# Mutations in an antibody Fv designed against the protease Prp

The target is the ribosomal processing cysteine protease Prp from Bacillota.

Target sequence: MIRAVFFRDGQGAITRFEITGHAGFADRGDDIVCAAVSALGQAAILGLEEVLHLVPEVELDEEGRLVCQLPGDVPADLQRAAQAILETARIGIQAIASDYDEYVRVEERSTGGR

Starting Fv, with the heavy chain (HC) and light chain (LC) each numbered sequentially: VH: QVQLQESGPGLVKPSETLSLTCTVSGFPVSKNYLHWVRQAPGKGLEWLGVITLGGRTFYNTPFTSRLTISVDTSKNQFSLKLSSVTAADTAVYYCARTNLLLKDHWGQGTLVTVSS VL: EIVLTQSPDFQSVTPKEKVTITCRASQSEEITVHWYQQKPDQSPKLLIKHTSELVSGIPSRFSGSGSGTDFTLTINSLEAEDAATYYCQQRTLYPITFGQGTKLEIK

In silico complex, binder last:
């Protein structure tokens, strides 16, 4: 099971996402779904860095867990663009989950403050 | 245990290329953000650049034409090359890794002197 | 590029006293700041992340605060081992930048 978790602050903005279930060793049938979800997560990271020049906090561990967190406070003039990138990734992963509901789950969590 | 260790020549002639290697253990270079930072004697820290996931690089503005950061995944190493060096490039050079929790891991640093 | 300017450059301080170091960003954009300690012949050590979050294992006498363009590192009861150079850093936007440093010495 792939889990994509999106964390929102008190304003409803996405501040962090986690994609887990990227086993370095996945069953037949899971590989193409894992690749699609991973590509959307990594495209969001590229958008933040290459288009917006934001420095995200990123971790990719040996189990294939991908985490991306926005740097502390995002400059006000970049906030809408950062959210467009992150919401696009969320919506794309949700579309995959709708077609592959036994293999992908999208969840949202509130971080509140810190 | 995570460790980073800088290595390379301690003396480089002006106009030549400074070349350093960071040997890493405890994590794979291909899945991390890997930085080079330097410090001229008696001066402050200066960020040089980073190589990110997928091999993309971001360099500090003064170094964009002279700096190359690259990885060798087979040796679990990443490297710095700084071309056309002058005495102003004399510094202690650090390699560093960061992650989600900003648990920085730094090498011990290596002094490179640019002198005739 | 975001330039970070620290104040003071140097301070001679008495043990047990409170010390405040400031870091000012050149732009009004919202950022966070991280604080490093560097002792002679050692690599920098992260003390405070995200402006105010104390790193695990760092003594509670260290604290950070600030917002917008103005940030502070506070040492609430200076100890002799705190003699070092302190740097603020921003990692909100590329290129990543450091302040010029603040050297603390013990009287």
């Amino acid at each position: 099971m792939i889990r994509a978790v999106f964390f929102r602050d008190g304003q409803g903005a996405i501040t962090r996402f986690e994609i887990t279930g990227h086993a370095g060793f996945a069953d037949r049938g899971d590989d193409i779904v894992c690749a699609a979800v991973s590509a959307l997560g990594q495209a969001a990271i590229l958008g933040l860095e290459e288009v917006l020049h934001l420095v995200p906090e990123v971790e990719l561990d040996e189990e294939g867990r991908l985490v991306c967190q926005l740097p502390g406070d995002v400059p006000a003039d970049l906030q809408r663009a950062a959210q467009a990138i992150l919401e696009t990734a969320r919506i794309g992963i949700q579309a995959i989950a709708s077609d592959y509901d036994e293999y992908v789950r999208v969840e949202e969590r509130s971080t509140g403050g810190r | 245990q995570v460790q980073l260790q800088e290595s390379g020549p301690g003396l480089v002639k002006p106009s030549e290329t400074l070349s350093l290697t960071c040997t890493v253990s405890g994590f794979p270079v291909s899945k991390n953000y890997l930085h080079w930072v330097r410090q001229a004697p008696g001066k402050g820290l200066e960020w040089l650049g980073v190589i990110t996931l997928g091999g993309r690089t971001f360099y500090n503005t003064p170094f964009t034409s002279r700096l190359t950061i690259s990885v060798d995944t087979s040796k679990n190493q990443f490297s710095l090359k700084l071309s056309s060096v002058t005495a102003a490039d004399t510094a202690v050079y650090y390699c560093a890794r960061t992650n989600l929790l900003l648990k920085d891991h730094w090498g011990q640093g290596t002094l490179v002197t640019v002198s005739s | 590029e975001i330039v970070l300017t620290q104040s003071p450059d140097f301070q001679s301080v008495t043990p047990k006293e409170k010390v405040t170091i400031t870091c000012r960003a050149s732009q009004s954009e919202e950022i966070t700041v991280h604080w490093y300690q560097q002792k002679p012949d050692q690599s920098p050590k992260l003390l405070i992340k995200h402006t105010s979050e104390l790193v695990s294992g760092i003594p509670s006498r260290f604290s950070g605060s600030g917002s917008g363009t103005d940030f502070t590192l506070t040492i609430n009861s200076l100890e002799a081992e705190d003699a070092a150079t302190y740097y603020c850093q921003q990692r909100t936007l590329y290129p990543i930048t450091f302040g010029q440093g603040t050297k603390l010495e013990i009287k």

All structures and effects on binding described here are computed predictions, and none has been measured in a laboratory.

(1) The first candidate carries HC F58T/L102F and LC E53R/L93I, and in silico it greatly underperforms the starting design, which serves as the baseline. Originally, HC F58 lies against target E49 and E50, HC L102 grazes target E57, LC E53 forms a salt bridge with target R114, and LC L93 rests on target L54 and P75. The candidate cannot be placed reliably on Prp, so its new contacts are unknown. Losing an aromatic ring or bringing two arginines together could each be costly, but neither effect is isolated.

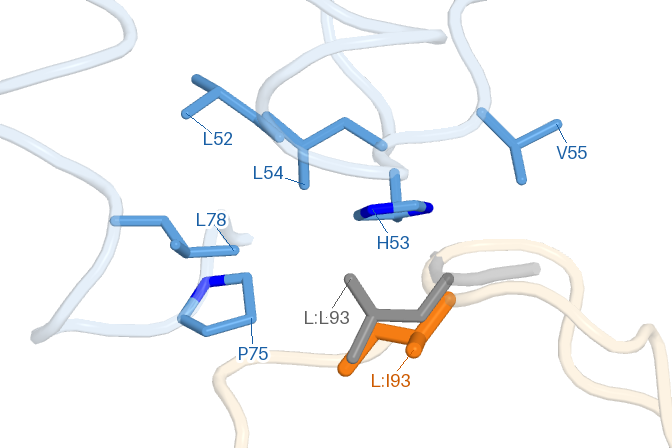
LC L93I overlaid on the baseline pose, with the old side chain in gray, the new one in orange, and target residues including L54 and P75 in blue. Each close-up shows one of several predicted models, with close polar atoms joined by dashes; some don't hold up in repeat predictions, and the text doesn't count them.

(2) HC Y33H, made alone, underperforms the baseline by a wide computed margin. The tyrosine hydrogen-bonds to target E49 and packs against target E49 and V58, whereas the histidine candidate has no dependable binding mode. Histidine is also aromatic and polar, but it is shorter and probably cannot reach the carboxylate while covering the valine. The tyrosine stays.

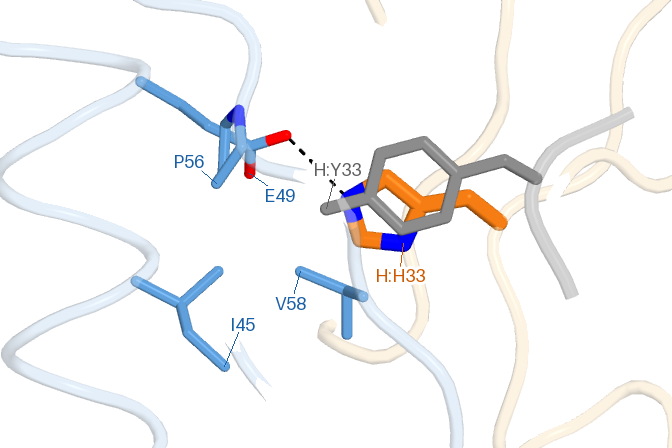
HC Y33H beside target I45, E49, P56 and V58.

(3) Combining HC N99L with LC E30R/E53W/L93H gives a candidate that severely underperforms in silico. In the baseline, HC N99 brushes target V58, LC E30 sits near the like-charged target D73, LC E53 pairs with target R114, and LC L93 covers target L54 and P75. No trustworthy complex emerges after mutation. Removing the salt bridge or making a hydrophobic contact more polar may outweigh any relief of repulsion, although the individual effects cannot be separated.

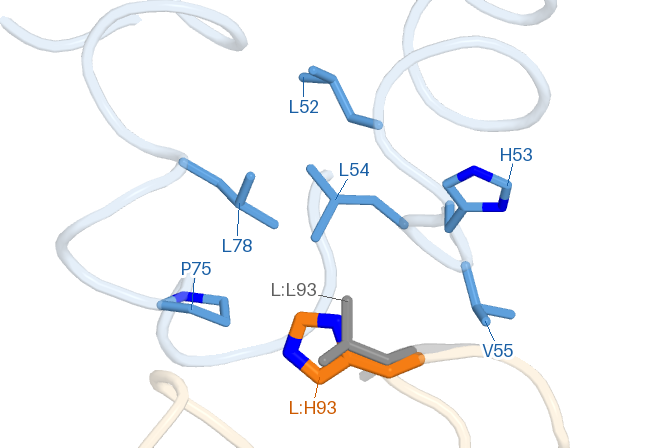
LC L93H superimposed on the baseline pose, near target L54, V55 and P75.

(4) With LC E30S alone, the Fv strongly outperforms the baseline in silico. The glutamate holds a negative charge close to target D73, while the small, neutral serine packs against that aspartate. Relief of electrostatic repulsion is the likely source of the gain. This candidate becomes the baseline.

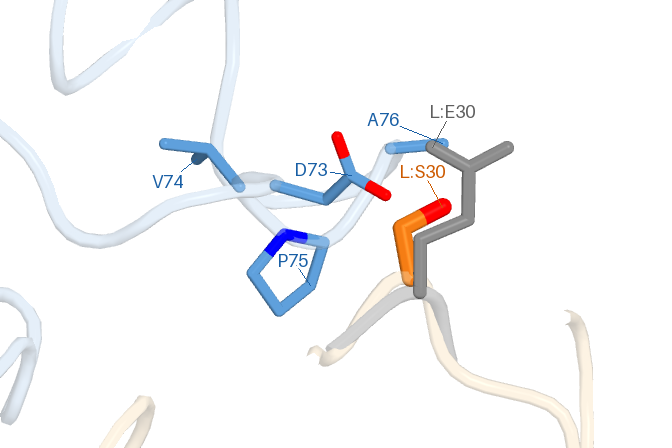
LC E30S next to target D73, V74, P75 and A76.

(5) HC P28G/Y33A together with LC R91K/Y94R underperforms the new baseline heavily in silico. Before mutation, HC P28 touches target E62, LC R91 skims target V55 and P71, and both tyrosines hydrogen-bond to target E49. LC Y94 also lies along target H53, L54 and V55. The candidate's position on Prp is uncertain. Given the result for HC Y33H, removal of the tyrosines is a plausible cause, though the other mutations may contribute.

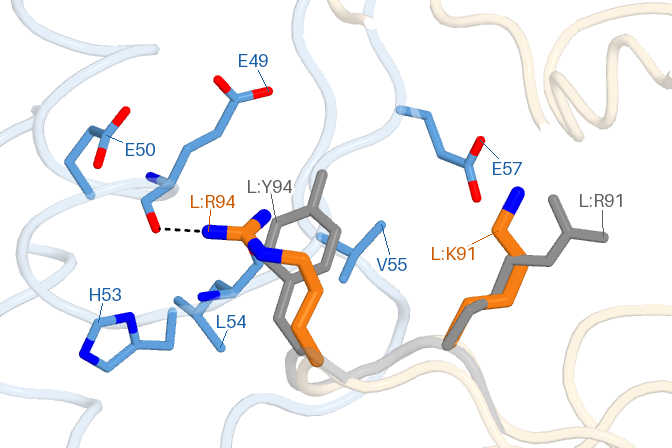
LC R91K/Y94R with target residues including E49, H53, L54 and V55.

(6) HC L53F performs on a par with the baseline in silico. Leucine at this CDR-H2 position contacts target V58, and phenylalanine keeps that contact while reaching Q42 and I45 on a target helix. The broader contact brings no clear predicted benefit, and leucine is retained.

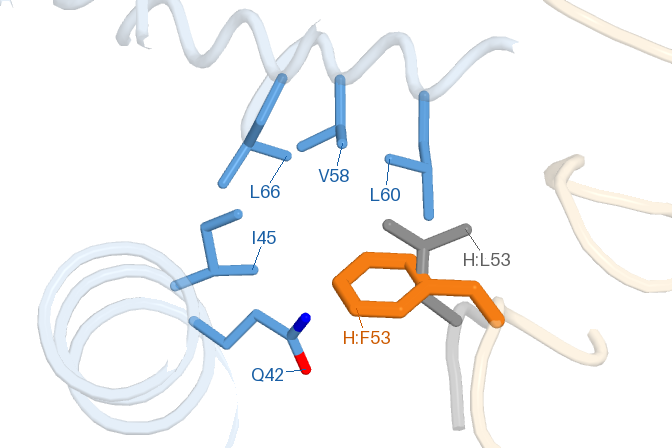
HC L53F among target Q42, I45, V58, L60 and L66.

(7) A candidate bearing HC P28K/L53Q/N99G and LC S30F underperforms in silico. HC K28 adds a salt bridge to the proline's contact with target E62, HC Q53 trades packing on target V58 for a hydrogen bond to target Q42, and HC G99 gives up a faint contact with target V58. LC F30 reaches target A76 as well as D73. Elsewhere, HC R56 gains a salt bridge with target E49, and LC T32 leaves target G72. The contacts do not readily explain the decline, though lost packing around target V58 may matter more than the polar gains.

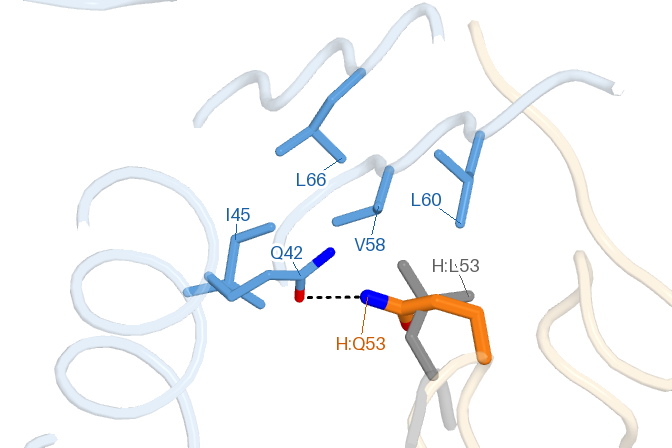
HC L53Q with target residues including Q42, I45 and V58.

(8) The single mutation LC Y94V underperforms sharply in silico. This CDR-L3 tyrosine hydrogen-bonds to target E49, packs across target E49, H53, L54 and V55, and shares a backbone hydrogen bond with target H53. With valine, no convincing docked arrangement is found. A short, β-branched side chain presumably cannot span this surface and may also disturb the backbone pairing.

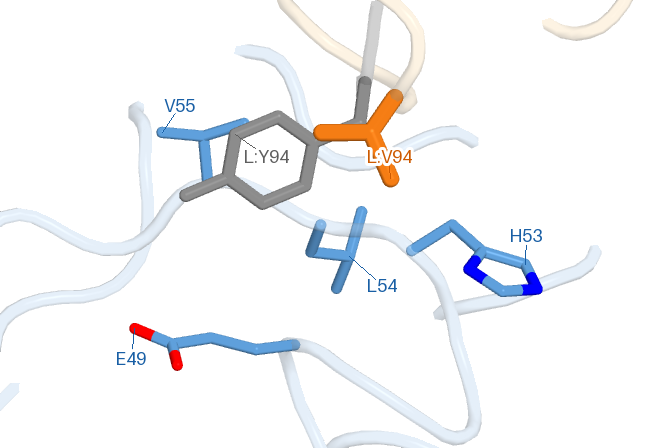
LC Y94V facing target E49, H53, L54 and V55.

(9) HC G54L/F58Y/L102K with LC T92L outperforms the baseline in silico. Where glycine makes no stable contact, HC L54 lies against target Q42, I45 and L46. HC Y58 preserves the ring's packing on target E49 and E50 and adds a hydrogen bond to the latter. HC K102 contacts target E59, replacing the leucine's glancing contact with target E57. LC L92, like the threonine, packs against target P71 and P75 and bonds to the backbone of target V55. CDR-H3 also shifts its contacts: HC N99 hydrogen-bonds to the backbone of target V58, and HC L101 gains target E57 and V58, while HC L100 releases target E59 and V67. LC T32 loses target G72. No single mutation can be credited, and all four pass into the new baseline.

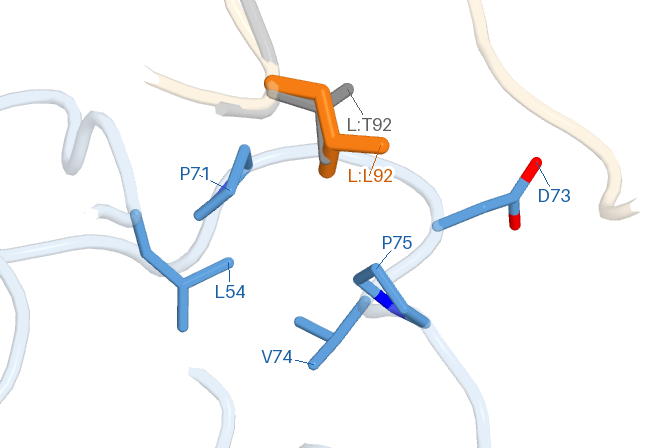
LC T92L near target residues including L54, P71 and P75.

(10) Introducing LC S30K leaves performance in silico essentially unchanged. In this baseline the serine only grazes target D73, whereas lysine packs against it and forms a salt bridge. The earlier gain at this position therefore seems to come from removing the acid. An opposite charge adds little, perhaps because desolvation offsets the attraction, and serine is kept.

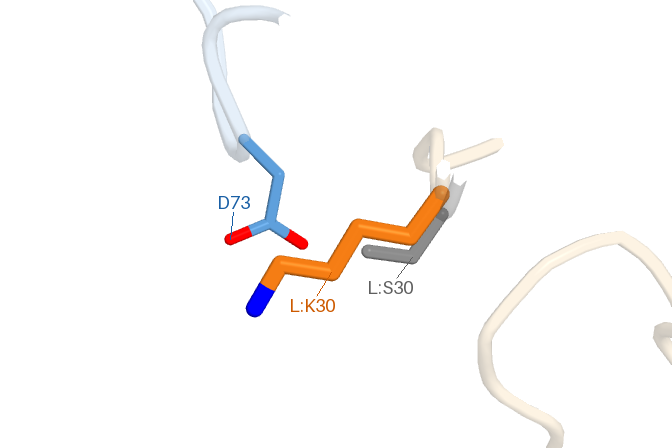
LC S30K and target D73.

(11) HC L54N roughly matches the baseline in silico. Asparagine retains the leucine's contact with target L46 but loses target Q42 and I45, while HC K102 acquires a salt bridge with target E59. Either the leucine's extra packing contributes little or the new ion pair compensates for it. The baseline keeps leucine.

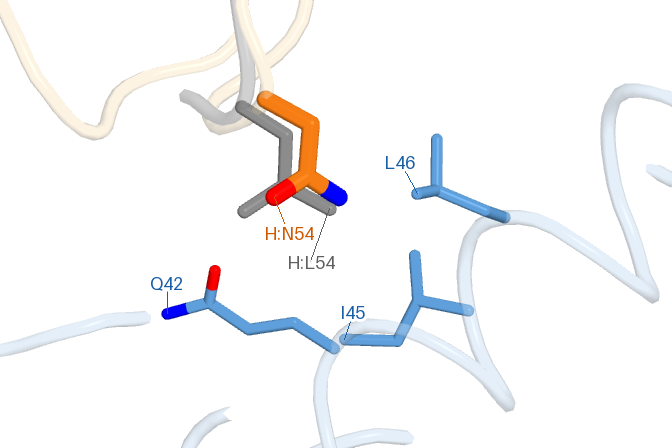
HC L54N alongside target Q42, I45 and L46.

(12) When HC L53V/Y58D is joined to LC R91W/L92F, the candidate greatly underperforms in silico. In the baseline, HC L53 contacts target V58, HC Y58 engages target E49 and E50, and LC R91 and L92 lie by target V55 and P71, the arginine only marginally. The mutated complex is too uncertain for contacts to be assigned. An aspartate facing two glutamates is likely to be repelled, and the larger LC rings may crowd the target loop, but neither explanation is tested alone.

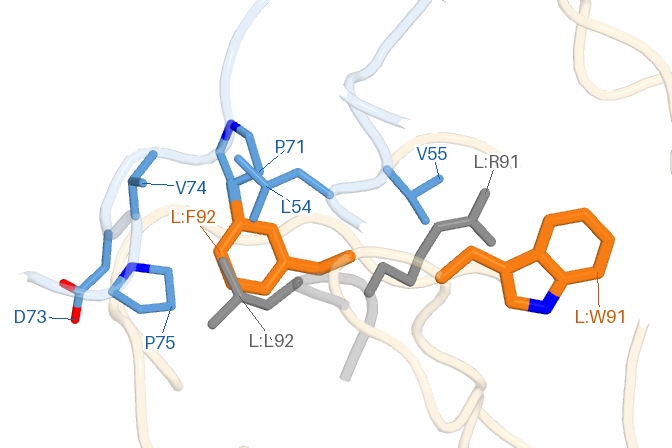
LC R91W/L92F with target residues including V55, P71 and P75.

(13) HC R56K plus LC R91S/L92Q/Y94H also underperforms by a large margin in silico. HC R56 normally rests on target L46 and forms a salt bridge with target E50. Next to the lightly engaged LC R91, LC L92 and Y94 pair with the target backbone at V55 and H53, respectively. The candidate has no well-defined placement. Loss of LC Y94 is a reasonable suspect in view of the valine result, although the accompanying mutations prevent a firm assignment.

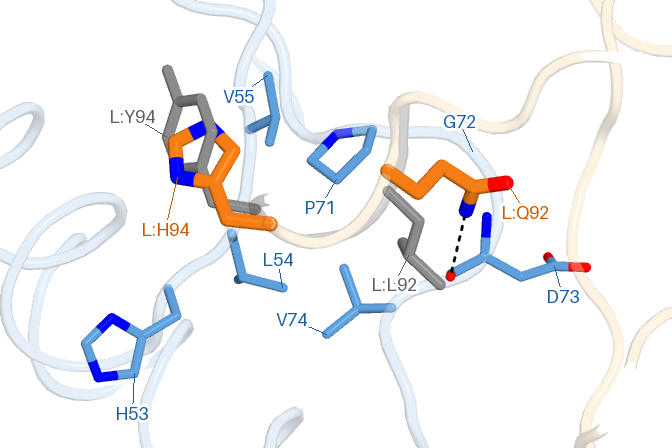
LC L92Q/Y94H beside target residues including H53, L54, V55 and P71.

(14) For LC I31K, performance in silico is level with the baseline. Isoleucine scarcely reaches target D73, and lysine packs against it without forming a salt bridge. LC H50 also gains packing on target E57. As with LC S30K, a positive charge near this aspartate offers no evident advantage, and the mutation is not carried forward.

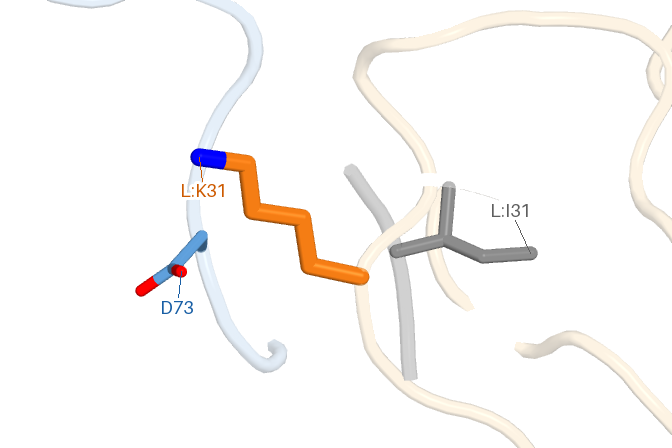
LC I31K next to target D73.

(15) LC Y94E underperforms the baseline in silico. Glutamate preserves the backbone hydrogen bond with target H53 but loses the tyrosine's hydrogen bond to target E49 and its packing on target E49, L54 and V55. HC Y58 picks up a hydrogen bond to target E49. That bond and the surviving backbone pairing may explain why the penalty is milder than with valine, but they apparently cannot replace the phenol ring.

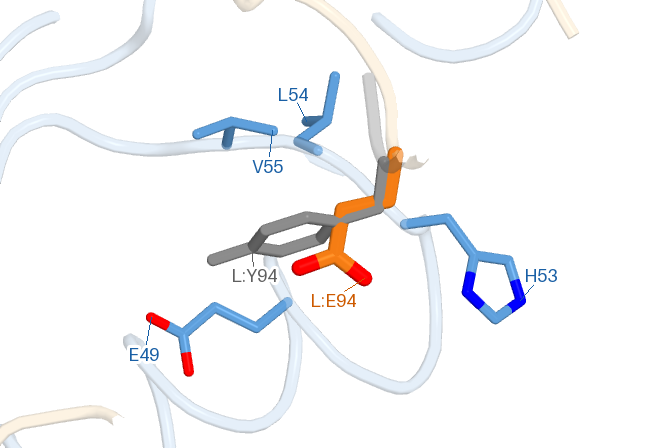
LC Y94E with target E49, H53, L54 and V55.

The best design is candidate 9, which carries HC G54L/F58Y/L102K and LC E30S/T92L. It far outperforms the starting Fv in silico, and its interface is predicted with confidence.

Final sequence: VH: QVQLQESGPGLVKPSETLSLTCTVSGFPVSKNYLHWVRQAPGKGLEWLGVITLLGRTYYNTPFTSRLTISVDTSKNQFSLKLSSVTAADTAVYYCARTNLLKKDHWGQGTLVTVSS VL: EIVLTQSPDFQSVTPKEKVTITCRASQSESITVHWYQQKPDQSPKLLIKHTSELVSGIPSRFSGSGSGTDFTLTINSLEAEDAATYYCQQRLLYPITFGQGTKLEIK

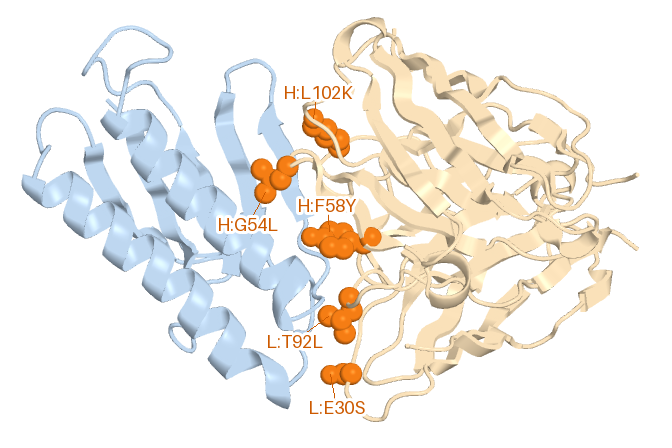
The final complex, with Prp in pale blue, the Fv in pale orange, and side chains that differ from the start as orange spheres.

Against Prp, the predictions most clearly favor tyrosines at HC 33 and LC 94. Each hydrogen-bonds to target E49 while covering nearby hydrophobic residues, and every replacement tried alone weakens predicted binding. At LC 30 they favor removing the negative charge beside target D73, for which serine suffices and lysine does no better.

The best model also places a tyrosine at HC 58 and an arginine at HC 56 against target E50, a leucine at LC 92 against target P71 and P75, and CDR-H3 leucines and a lysine along the target strand from E57 to E59. CDR-L3 is held to target H53 and V55 by backbone hydrogen bonds. These features are less certain as requirements, because none is tested in isolation. HC 53 accepts leucine or phenylalanine over target V58, while HC 54 and LC 31 tolerate either the aliphatic or the polar residue tried.

The predictions argue against shortening either anchoring tyrosine and against placing acidic side chains near target E49 or D73. They also give little reason to add a contact or salt bridge for its own sake, since several such additions leave predicted binding unchanged.